The target was a bacterial ATP-binding protein with the sequence: MSATLHVIFGPSGAGKTTYAHAFARREKAVAFILDEWMAKLFAPDMPDPIEYDWMIERVQRCEAQIWSTAAGVLATGTPVILDIGLLRRADRARVREIAAAADLPLQFHFVTADVEVRRARVAERNVVKGDNFAIEVSPAMFDFAEGVFEHPSPEELAGAIVSESE

The starting design was a 67-residue minibinder: MAKKLTIKQLLELLGHNNGMFLAIKFAIQRLINYGDDDDYTDEELSEKIKELAERFQKKLEEKLEKQ

Co-folded model of the target and the binder:
């Protein structure tokens, strides 16, 4: 029996990465955080200005390696949790198609909080300027991400574990 | 009827959508962390984000048309 593939989605500032690490510790799962891979592997070498084709190639390589490694981990009976963006409904549908084609049990997690709580979290992180800055970098980026994020459909909500923080 | 997509094709589509957002995110992070002038206003960042989004969306559409 294959272990379950867990996949996070949710709006900016909702605490998705924190949730993923807490889940991984509690459930003895392996977490894959796309932003962390991109930052650690490629941010030091990024061209100035950043070029679209340069980024897409590397995002695609990271995603391919994450999925390949995750499949191997799942085959050992170890659960996996992915935090890989998925702001659009179509991308979440594509994840469902991939899991179905690979015969992987799939569980979505919708991680959310009130918009003003999330906005305040992003503002606080920008003031501190810590090592974890790759998650959200500015209020302007928060507003852009809010416009891009597509709220889950009723079907998505019915199938998801919902985690709302304060 | 439309052909069913392979896992490889589905991953490529994920990479385009996620990649556009990440390209903008890292570009803005670069401006904040490594720019010669480190005092960008929120309005300046918003205008840069809009410029990047429009340019990168055009590139994405071009790639999807070529398939």
């Amino acid at each position: 029996m294959s272990a379950t593939l867990h996949v996070i989605f949710g709006p900016s500032g909702a605490g998705k990465t924190t949730y993923a690490h807490a889940f991984a510790r509690r459930e003895k799962a392996v977490a894959f955080i796309l932003d962390e891979w991109m930052a650690k592997l490629f941010a030091p070498d990024m061209p100035d200005p950043i070029e679209y084709d340069w980024m897409i190639e590397r995002v695609q390589r990271c995603e391919a390696q994450i999925w390949s490694t995750a499949a191997g981990v799942l085959a050992t009976g170890t659960p996996v949790i992915l935090d890989i963006g998925l702001l659009r409904r179509a991308d979440r549908a594509r994840v469902r198609e991939i899991a179905a084609a690979a015969d992987l049990p799939l569980q979505f997690h919708f991680v959310t909080a009130d918009v003003e709580v999330r906005r305040a979290r992003v503002a606080e992180r920008n003031v501190v300027k810590g090592d974890n800055f790759a998650i959200e970098v500015s209020p302007a980026m928060f507003d852009f991400a809010e416009g891009v994020f597509e709220h889950p459909s009723p079907e998505e909500l019915a199938g998801a574990i919902v985690s709302e923080s304060e | 009827m439309a052909k069913k997509l392979t896992i490889k094709q589905l991953l490529e589509l994920l990479g385009h959508n996620n990649g556009m957002f990440l390209a903008i995110k890292f570009a803005i992070q670069r401006l904040i962390n490594y720019g010669d002038d480190d005092d960008y206003t929120d309005e300046e960042l918003s205008e840069k984000i809009k410029e990047l989004a429009e340019r990168f969306q055009k590139k994405l559409e071009e790639k999807l048309e070529k398939q």

The binder's first helix ran from a target patch formed by W67, R94 and I98, past polar E63 and D35, to a hydrophobic surface around M38, M46, M55, M141 and F144. Its second helix added contacts with target Y52 and F144. Nothing was tested in the laboratory, and all structures and effects on binding were computed. Each design mutated the best binder so far, called the incumbent, and was compared with it.

## Design 1: F56M

Against the incumbent, F56M was predicted to leave binding essentially unchanged, and it was not kept. In the binder's second helix, phenylalanine had packed on target Y52. Methionine held that contact and also reached target I50, suggesting that a flexible hydrophobic chain could stand in for the ring.

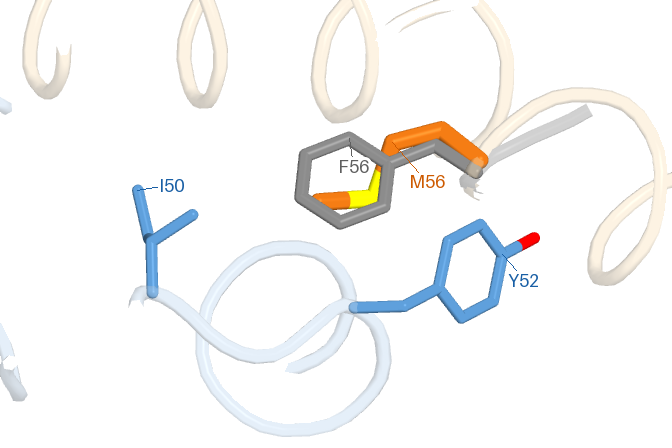
F56M beside target I50 and Y52, with the old side chain in gray, the new one in orange and target residues in blue. Here and below, any dashes link polar atoms that lie close in one sampled model; the text counts only contacts that most of the models share.

## Design 2: L14I

L14I was expected to raise affinity for the target, and this design became the incumbent. Isoleucine, in the first helix, stayed against target D91 and R94 but gave up V95. Nearby, binder I7 gained target I98, and binder N17 shifted its packing from target D91 to R88. Branching nearer the backbone may have seated the helix better, although the contacts offered no clear explanation.

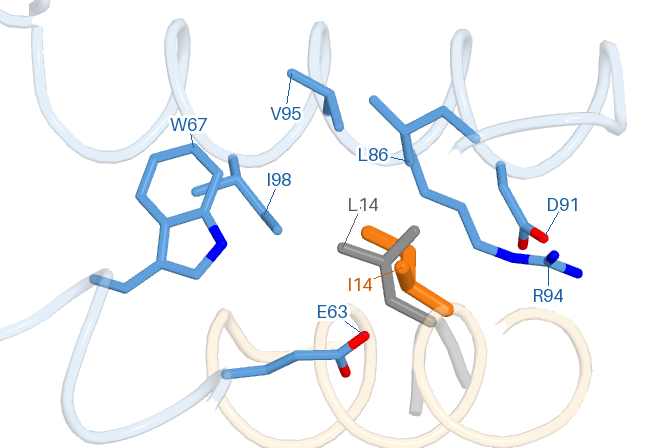
L14I among target W67, D91, R94, V95 and I98.

## Design 3: M20W and Q29N

The predicted affinity of the M20W and Q29N variant came out ahead, and both mutations were carried forward. Methionine had touched target Y52, whereas tryptophan lay against F144 and V148, a hydrophobic surface suited to a broad ring. The shorter asparagine lost glutamine's packing on target I135 and its hydrogen bond to the E136 backbone. Tryptophan seemed the likelier source of the gain, but neither mutation was tried alone.

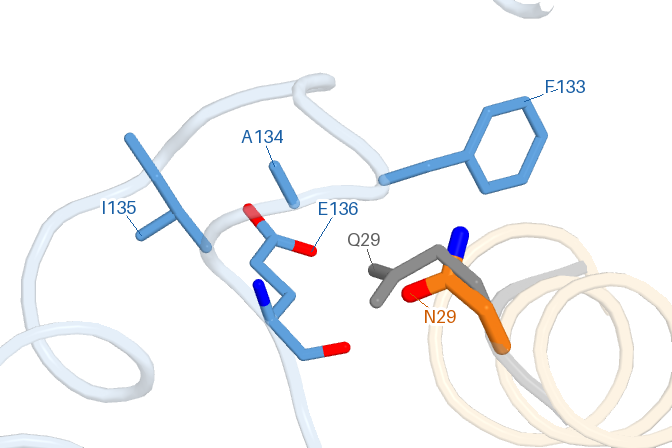
Q29N beside target F133, A134, I135 and E136.

## Design 4: Y34I

Y34I was predicted to yield a binder comparable to the incumbent, which stayed in place. Neither side chain, late in the first helix, made steady contact with the target, which probably explained the indifference.

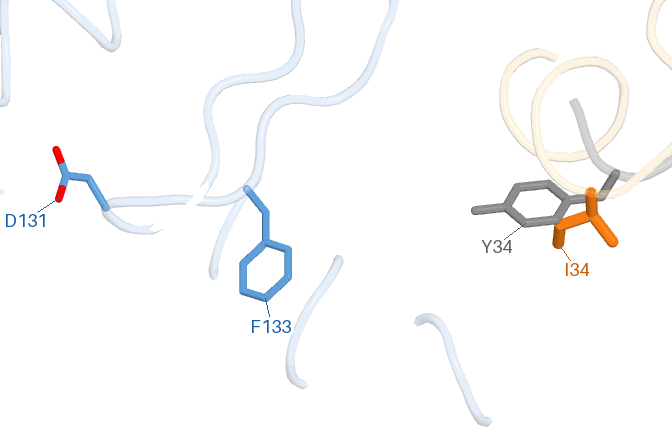
Y34I with target D131 and F133.

## Design 5: L10M, L22F, A27E and A53E

Together, L10M, L22F, A27E and A53E were expected to lower affinity, and they were discarded. Methionine retained leucine's partners, while phenylalanine extended from target L34 to D35, M55 and V59. Binder E27 added a hydrogen bond to the target I50 backbone, but binder N18 and R30 lost theirs to the backbone of target L86 and P47. Placing glutamates against nonpolar target I50 and F144, where alanines had sat, may have cost more than the new contacts returned.

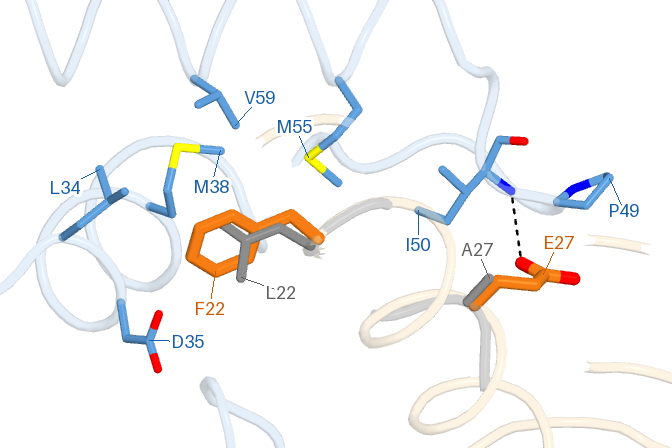
L22F and A27E near target L34, D35, P49, I50, M55 and V59.

## Design 6: G15Y

The modelled affinity of the G15Y variant came out behind, so glycine stayed. Its backbone had hydrogen-bonded to target E63. Tyrosine instead packed on target I56 and Q60 and bonded to the latter, while binder E12 lost its backbone bond to Q60. The bulky ring probably disturbed the helix's close approach to the target.

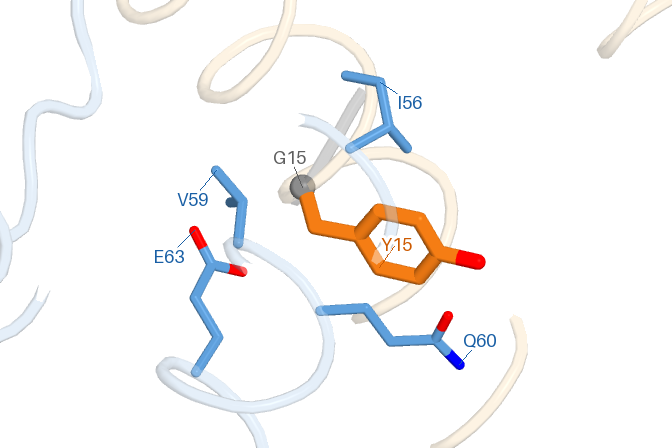
G15Y beside target I56, V59, Q60 and E63.

## Design 7: N18M

N18M was predicted to leave the binder about as good as the incumbent, and it was not adopted. Asparagine had hydrogen-bonded to target E63 and the backbone of I84 and L86, whereas methionine simply packed on G85. Those bonds may have done little more than repay the cost of removing water from a polar side chain.

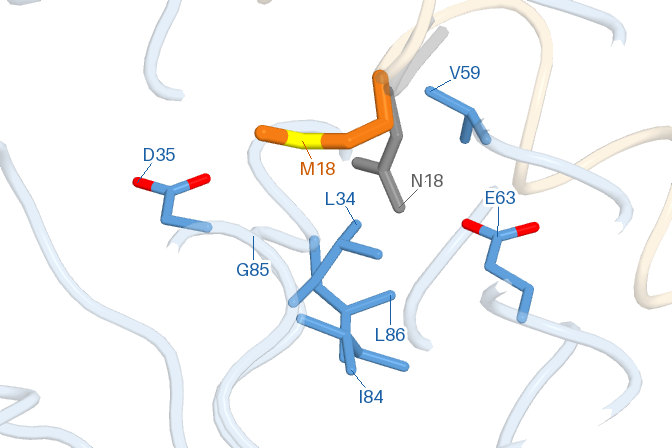
N18M near target E63, I84, G85 and L86.

## Design 8: H16L and K25L

H16L with K25L was expected to lower affinity sharply, and the pair was dropped. Histidine had hydrogen-bonded to target Y52 and packed on I56, but its replacement only grazed Q60. Binder L25 packed on target M141 and F144 yet could not reproduce lysine's salt bridge to D35. Binder F26 and R30 also lost contacts. Removing two polar anchors plausibly caused the decline, though their shares could not be separated.

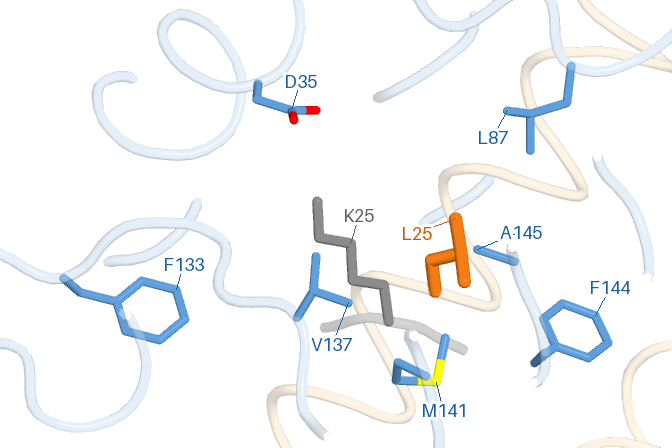
K25L near target D35, M141 and F144.

## Design 9: G19A, F26Y, I32W and L60M

The variant combining G19A, F26Y, I32W and L60M came out ahead in predicted affinity and became the incumbent. Alanine packed on target Y52, M55, I56 and V59, which glycine had scarcely reached; it also generally stabilizes helices. Tyrosine preserved the ring's packing on target M38, M46 and M55 and added a hydrogen bond to D35. Binder W32 and M60 kept their predecessors' partners, target S138 and Y52. Filling the space at position 19 was a plausible contributor, but the gain belonged to the set.

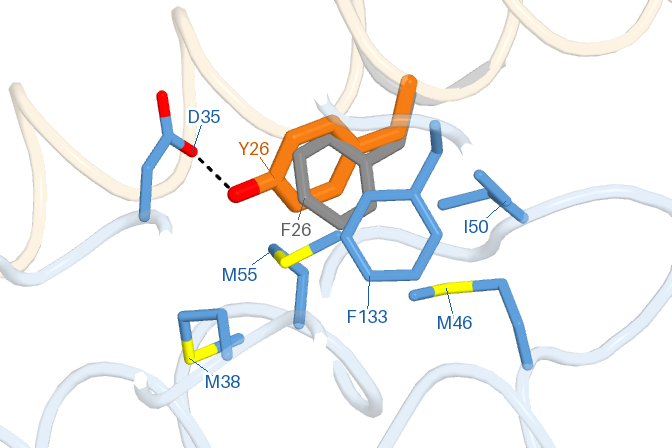
F26Y among target D35, M38, M46 and M55.

## Design 10: E12D, H16F, A23N and R30Y

E12D, H16F, A23N and R30Y were predicted to make a far poorer binder and were rejected. No reliable pose emerged, so only the earlier contacts could be interpreted. Binder E12 had been marginal, but phenylalanine could not supply histidine's side-chain hydrogen bond to target Y52, and asparagine was polar for a spot against target M55. Tyrosine also lacked the charge with which arginine had paired with target D48. Any of these could have contributed.

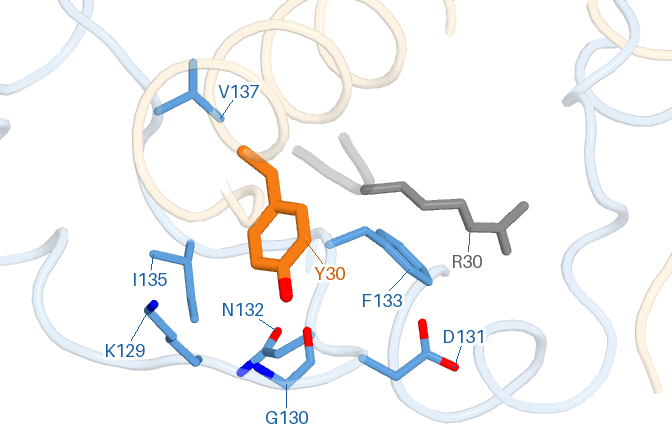
R30Y, with the variant laid onto the earlier design's pose, near target K129, G130, D131, N132 and F133.

## Design 11: A19S and Y26A

A19S with Y26A was expected to weaken binding greatly, and neither was retained. The variant could not be placed on the target with confidence. Serine brought a hydroxyl to where alanine had fitted among target Y52, M55, I56 and V59. Truncating tyrosine removed the ring that had covered target M38, M46 and M55. Both changes probably eroded hydrophobic packing.

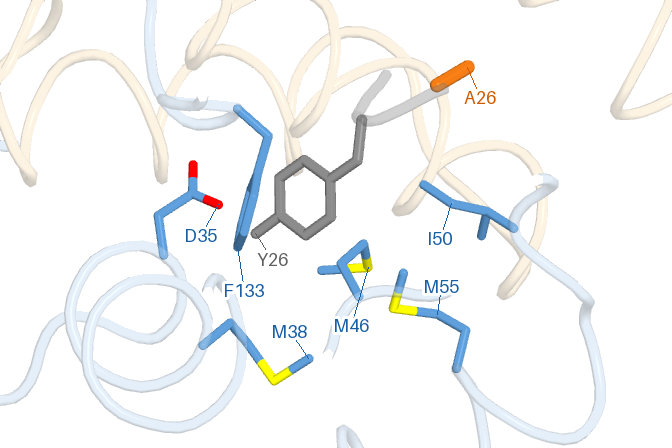
Y26A, with the variant laid onto the earlier design's pose, near target D35, M38, M46 and M55.

## Design 12: G15A, N33K, D42E and K59Q

With G15A, N33K, D42E and K59Q, predicted affinity came out even, and the incumbent stood. Alanine, unlike tyrosine earlier, preserved the backbone bond to target E63, consistent with room for a small residue. Lysine traded target G130 for a salt bridge to E136, glutamate reached target P139 and A140, and glutamine stayed on target Y52. Binder Y26 lost target D35 and M38, perhaps offsetting these additions.

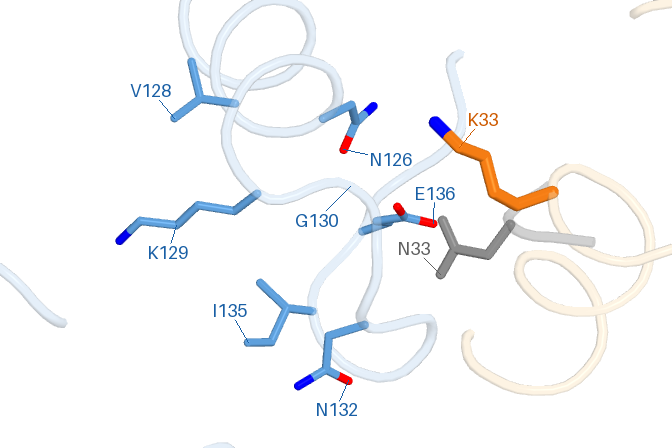
N33K near target G130, N132, I135 and E136.

## Design 13: L11K and F21W

L11K and F21W were predicted to leave binding much as it was, and they were not kept. Lysine packed on target W67 and I98 as leucine had, presumably through its aliphatic stem. Tryptophan retained target L87, M141, F144 and A145 and added V148, suggesting that this hydrophobic pocket accepted either aromatic ring.

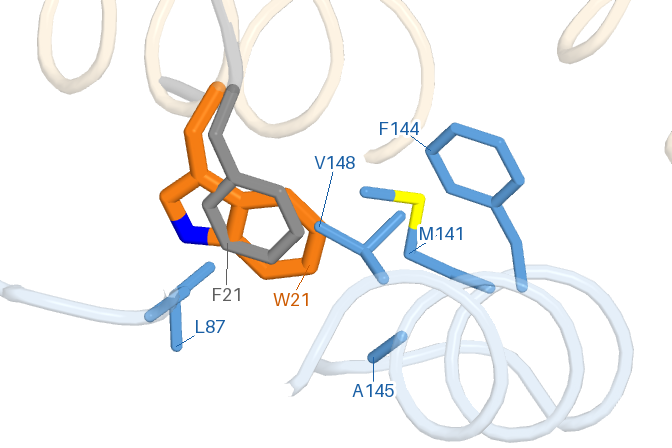
F21W among target L87, M141, F144, A145 and V148.

## Design 14: D42E

D42E alone was expected to leave affinity intact, and the incumbent remained. In the second helix, aspartate had only brushed target A140. The longer glutamate bonded to that residue's backbone and packed on P139, but binder Y26 again lost target D35 and M38, and binder K63 lost target Y52. Gains and losses may have cancelled.

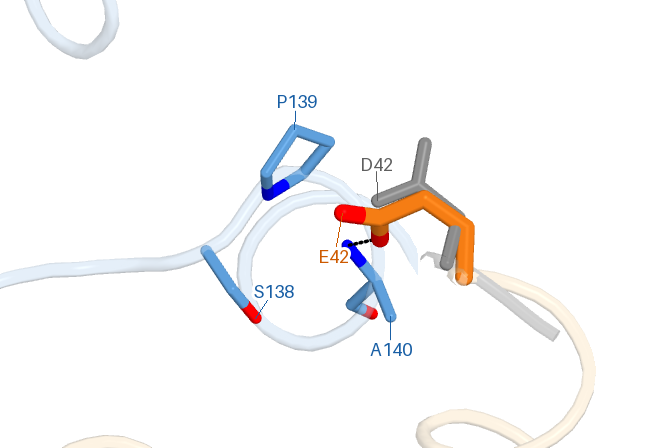
D42E beside target S138, P139 and A140.

## Design 15: E12K

The computed affinity of the E12K variant came out level with the incumbent's, so glutamate stayed. Both side chains made only glancing contact with target Q60, which probably explained why reversing the charge mattered so little.

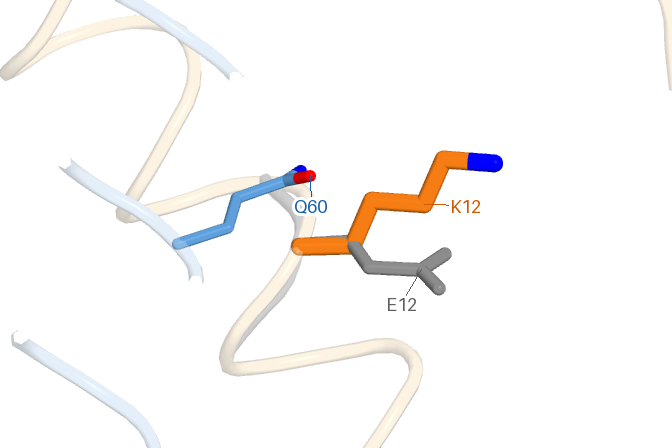
E12K beside target Q60.

## Design 16: N29L

N29L was predicted to give an equivalent binder and was set aside. In the incumbent, asparagine rested on target F133 and V137; leucine moved to I135 and E136, so this loop appeared to accept either polar or nonpolar partners. Binder Y26 once more lost its bond to target D35, suggesting that the bond was dispensable.

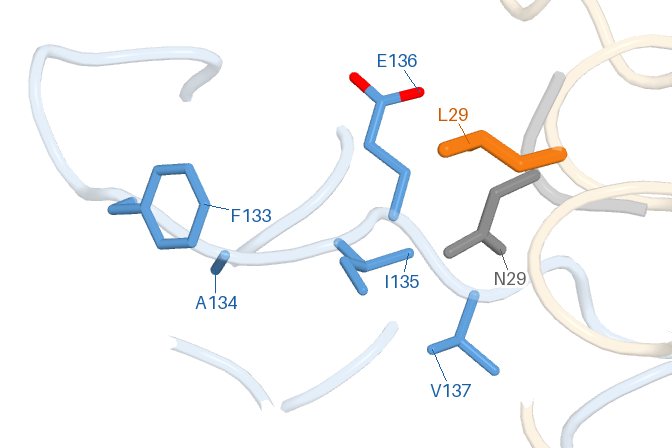
N29L beside target F133, I135, E136 and V137.

## Design 17: I14M, L22M, A23V and I49L

I14M, L22M, A23V and I49L were expected to reduce affinity substantially and were discarded. Binder M14 had no steady contact where isoleucine had packed on target D91 and R94. Binder L49 kept target A140 but lost M141 and F144. Binder M22 and V23 added target V59 and Y52, respectively, and that extra bulk may have displaced the helix. Although every mutation preserved hydrophobicity, shape apparently mattered too.

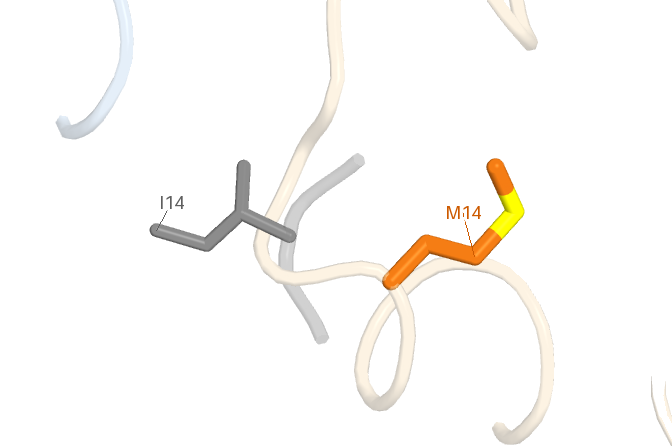
I14M, with the old binder laid onto the new pose and no target residue close enough to be drawn.

## Design 18: L10V, A19E, K25R and Y34F

The L10V, A19E, K25R and Y34F variant came out far behind in predicted affinity and was rejected. Without a trustworthy pose, the cause remained uncertain. The chief suspect was glutamate, large and charged for alanine's niche among target Y52, M55, I56 and V59. Valine shortened a side chain that had packed on target R94, E97 and I98. Arginine retained the charge facing target D35, and position 34 had hardly touched the target.

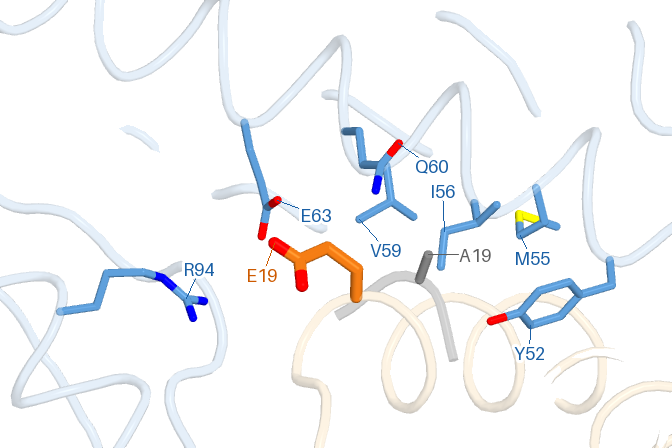
A19E among target Y52, M55, I56 and V59.

## Design 19: L10Q, F21L, I49R and F56W

Against the incumbent, L10Q, F21L, I49R and F56W were predicted to leave a much poorer binder, and none was kept. Binder L21 lost the ring's contacts with target M141 and A145. Binder R49 also lost M141, bonding to the target A140 backbone and placing a charge beside F144. Glutamine exchanged packing on target E97 for a hydrogen bond, and tryptophan added target I50. Thinner hydrophobic cover around target M141 was a plausible cause, though no mutation was isolated.

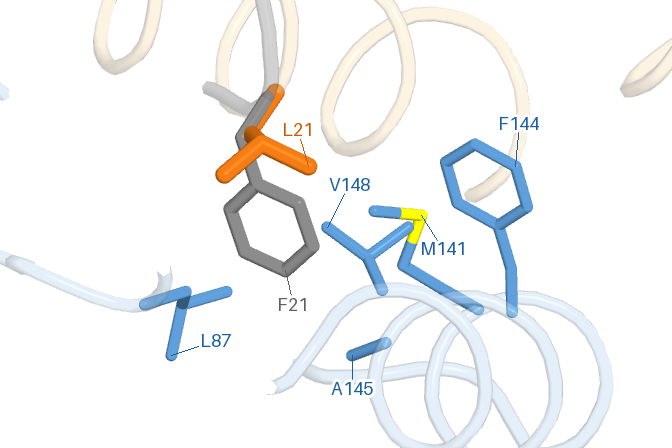
F21L among target L87, M141, F144, A145 and V148.

## What the predictions favored

Design 9 was the best overall. It carried L14I, G19A, M20W, F26Y, Q29N, I32W and L60M, had a confidently modelled interface, and was predicted to bind far better than the starting design. Its sequence was: MAKKLTIKQLLELIGHNNAWFLAIKYAINRLWNYGDDDDYTDEELSEKIKELAERFQKKMEEKLEKQ

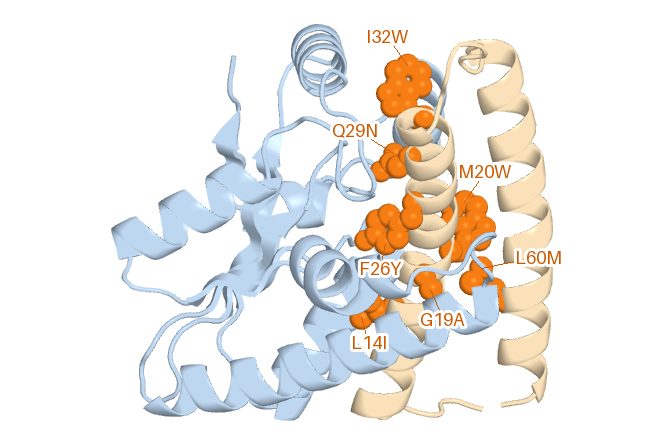
The final complex, with the target in pale blue, the binder in pale orange and side chains that differ from the start as orange spheres.

The predictions favored broad hydrophobic cover of the target surface around M141 and F144, supplied by binder W20, an aromatic residue at 21, and I24 and I49. They also favored an aromatic ring at binder position 26 against target M38, M46 and M55. Small residues suited binder positions 15, 19 and 23, where the helix ran close to the target. Isoleucine at 14, against target D91 and R94, was the only improvement traced to a single mutation.

Binder H16, K25 and R30 supplied polar links to target Y52, D35 and D48. Every design that replaced one of them was predicted to fare much worse, although always with other mutations present. Binder positions 12, 18, 29, 34 and 42 tolerated the single substitutions tried, and extra peripheral contacts brought no clear benefit. The predictions argued against bulk at position 15 and, less directly, against shrinking the rings at 21 and 26, removing the polar links, or putting charge against the target's hydrophobic surfaces.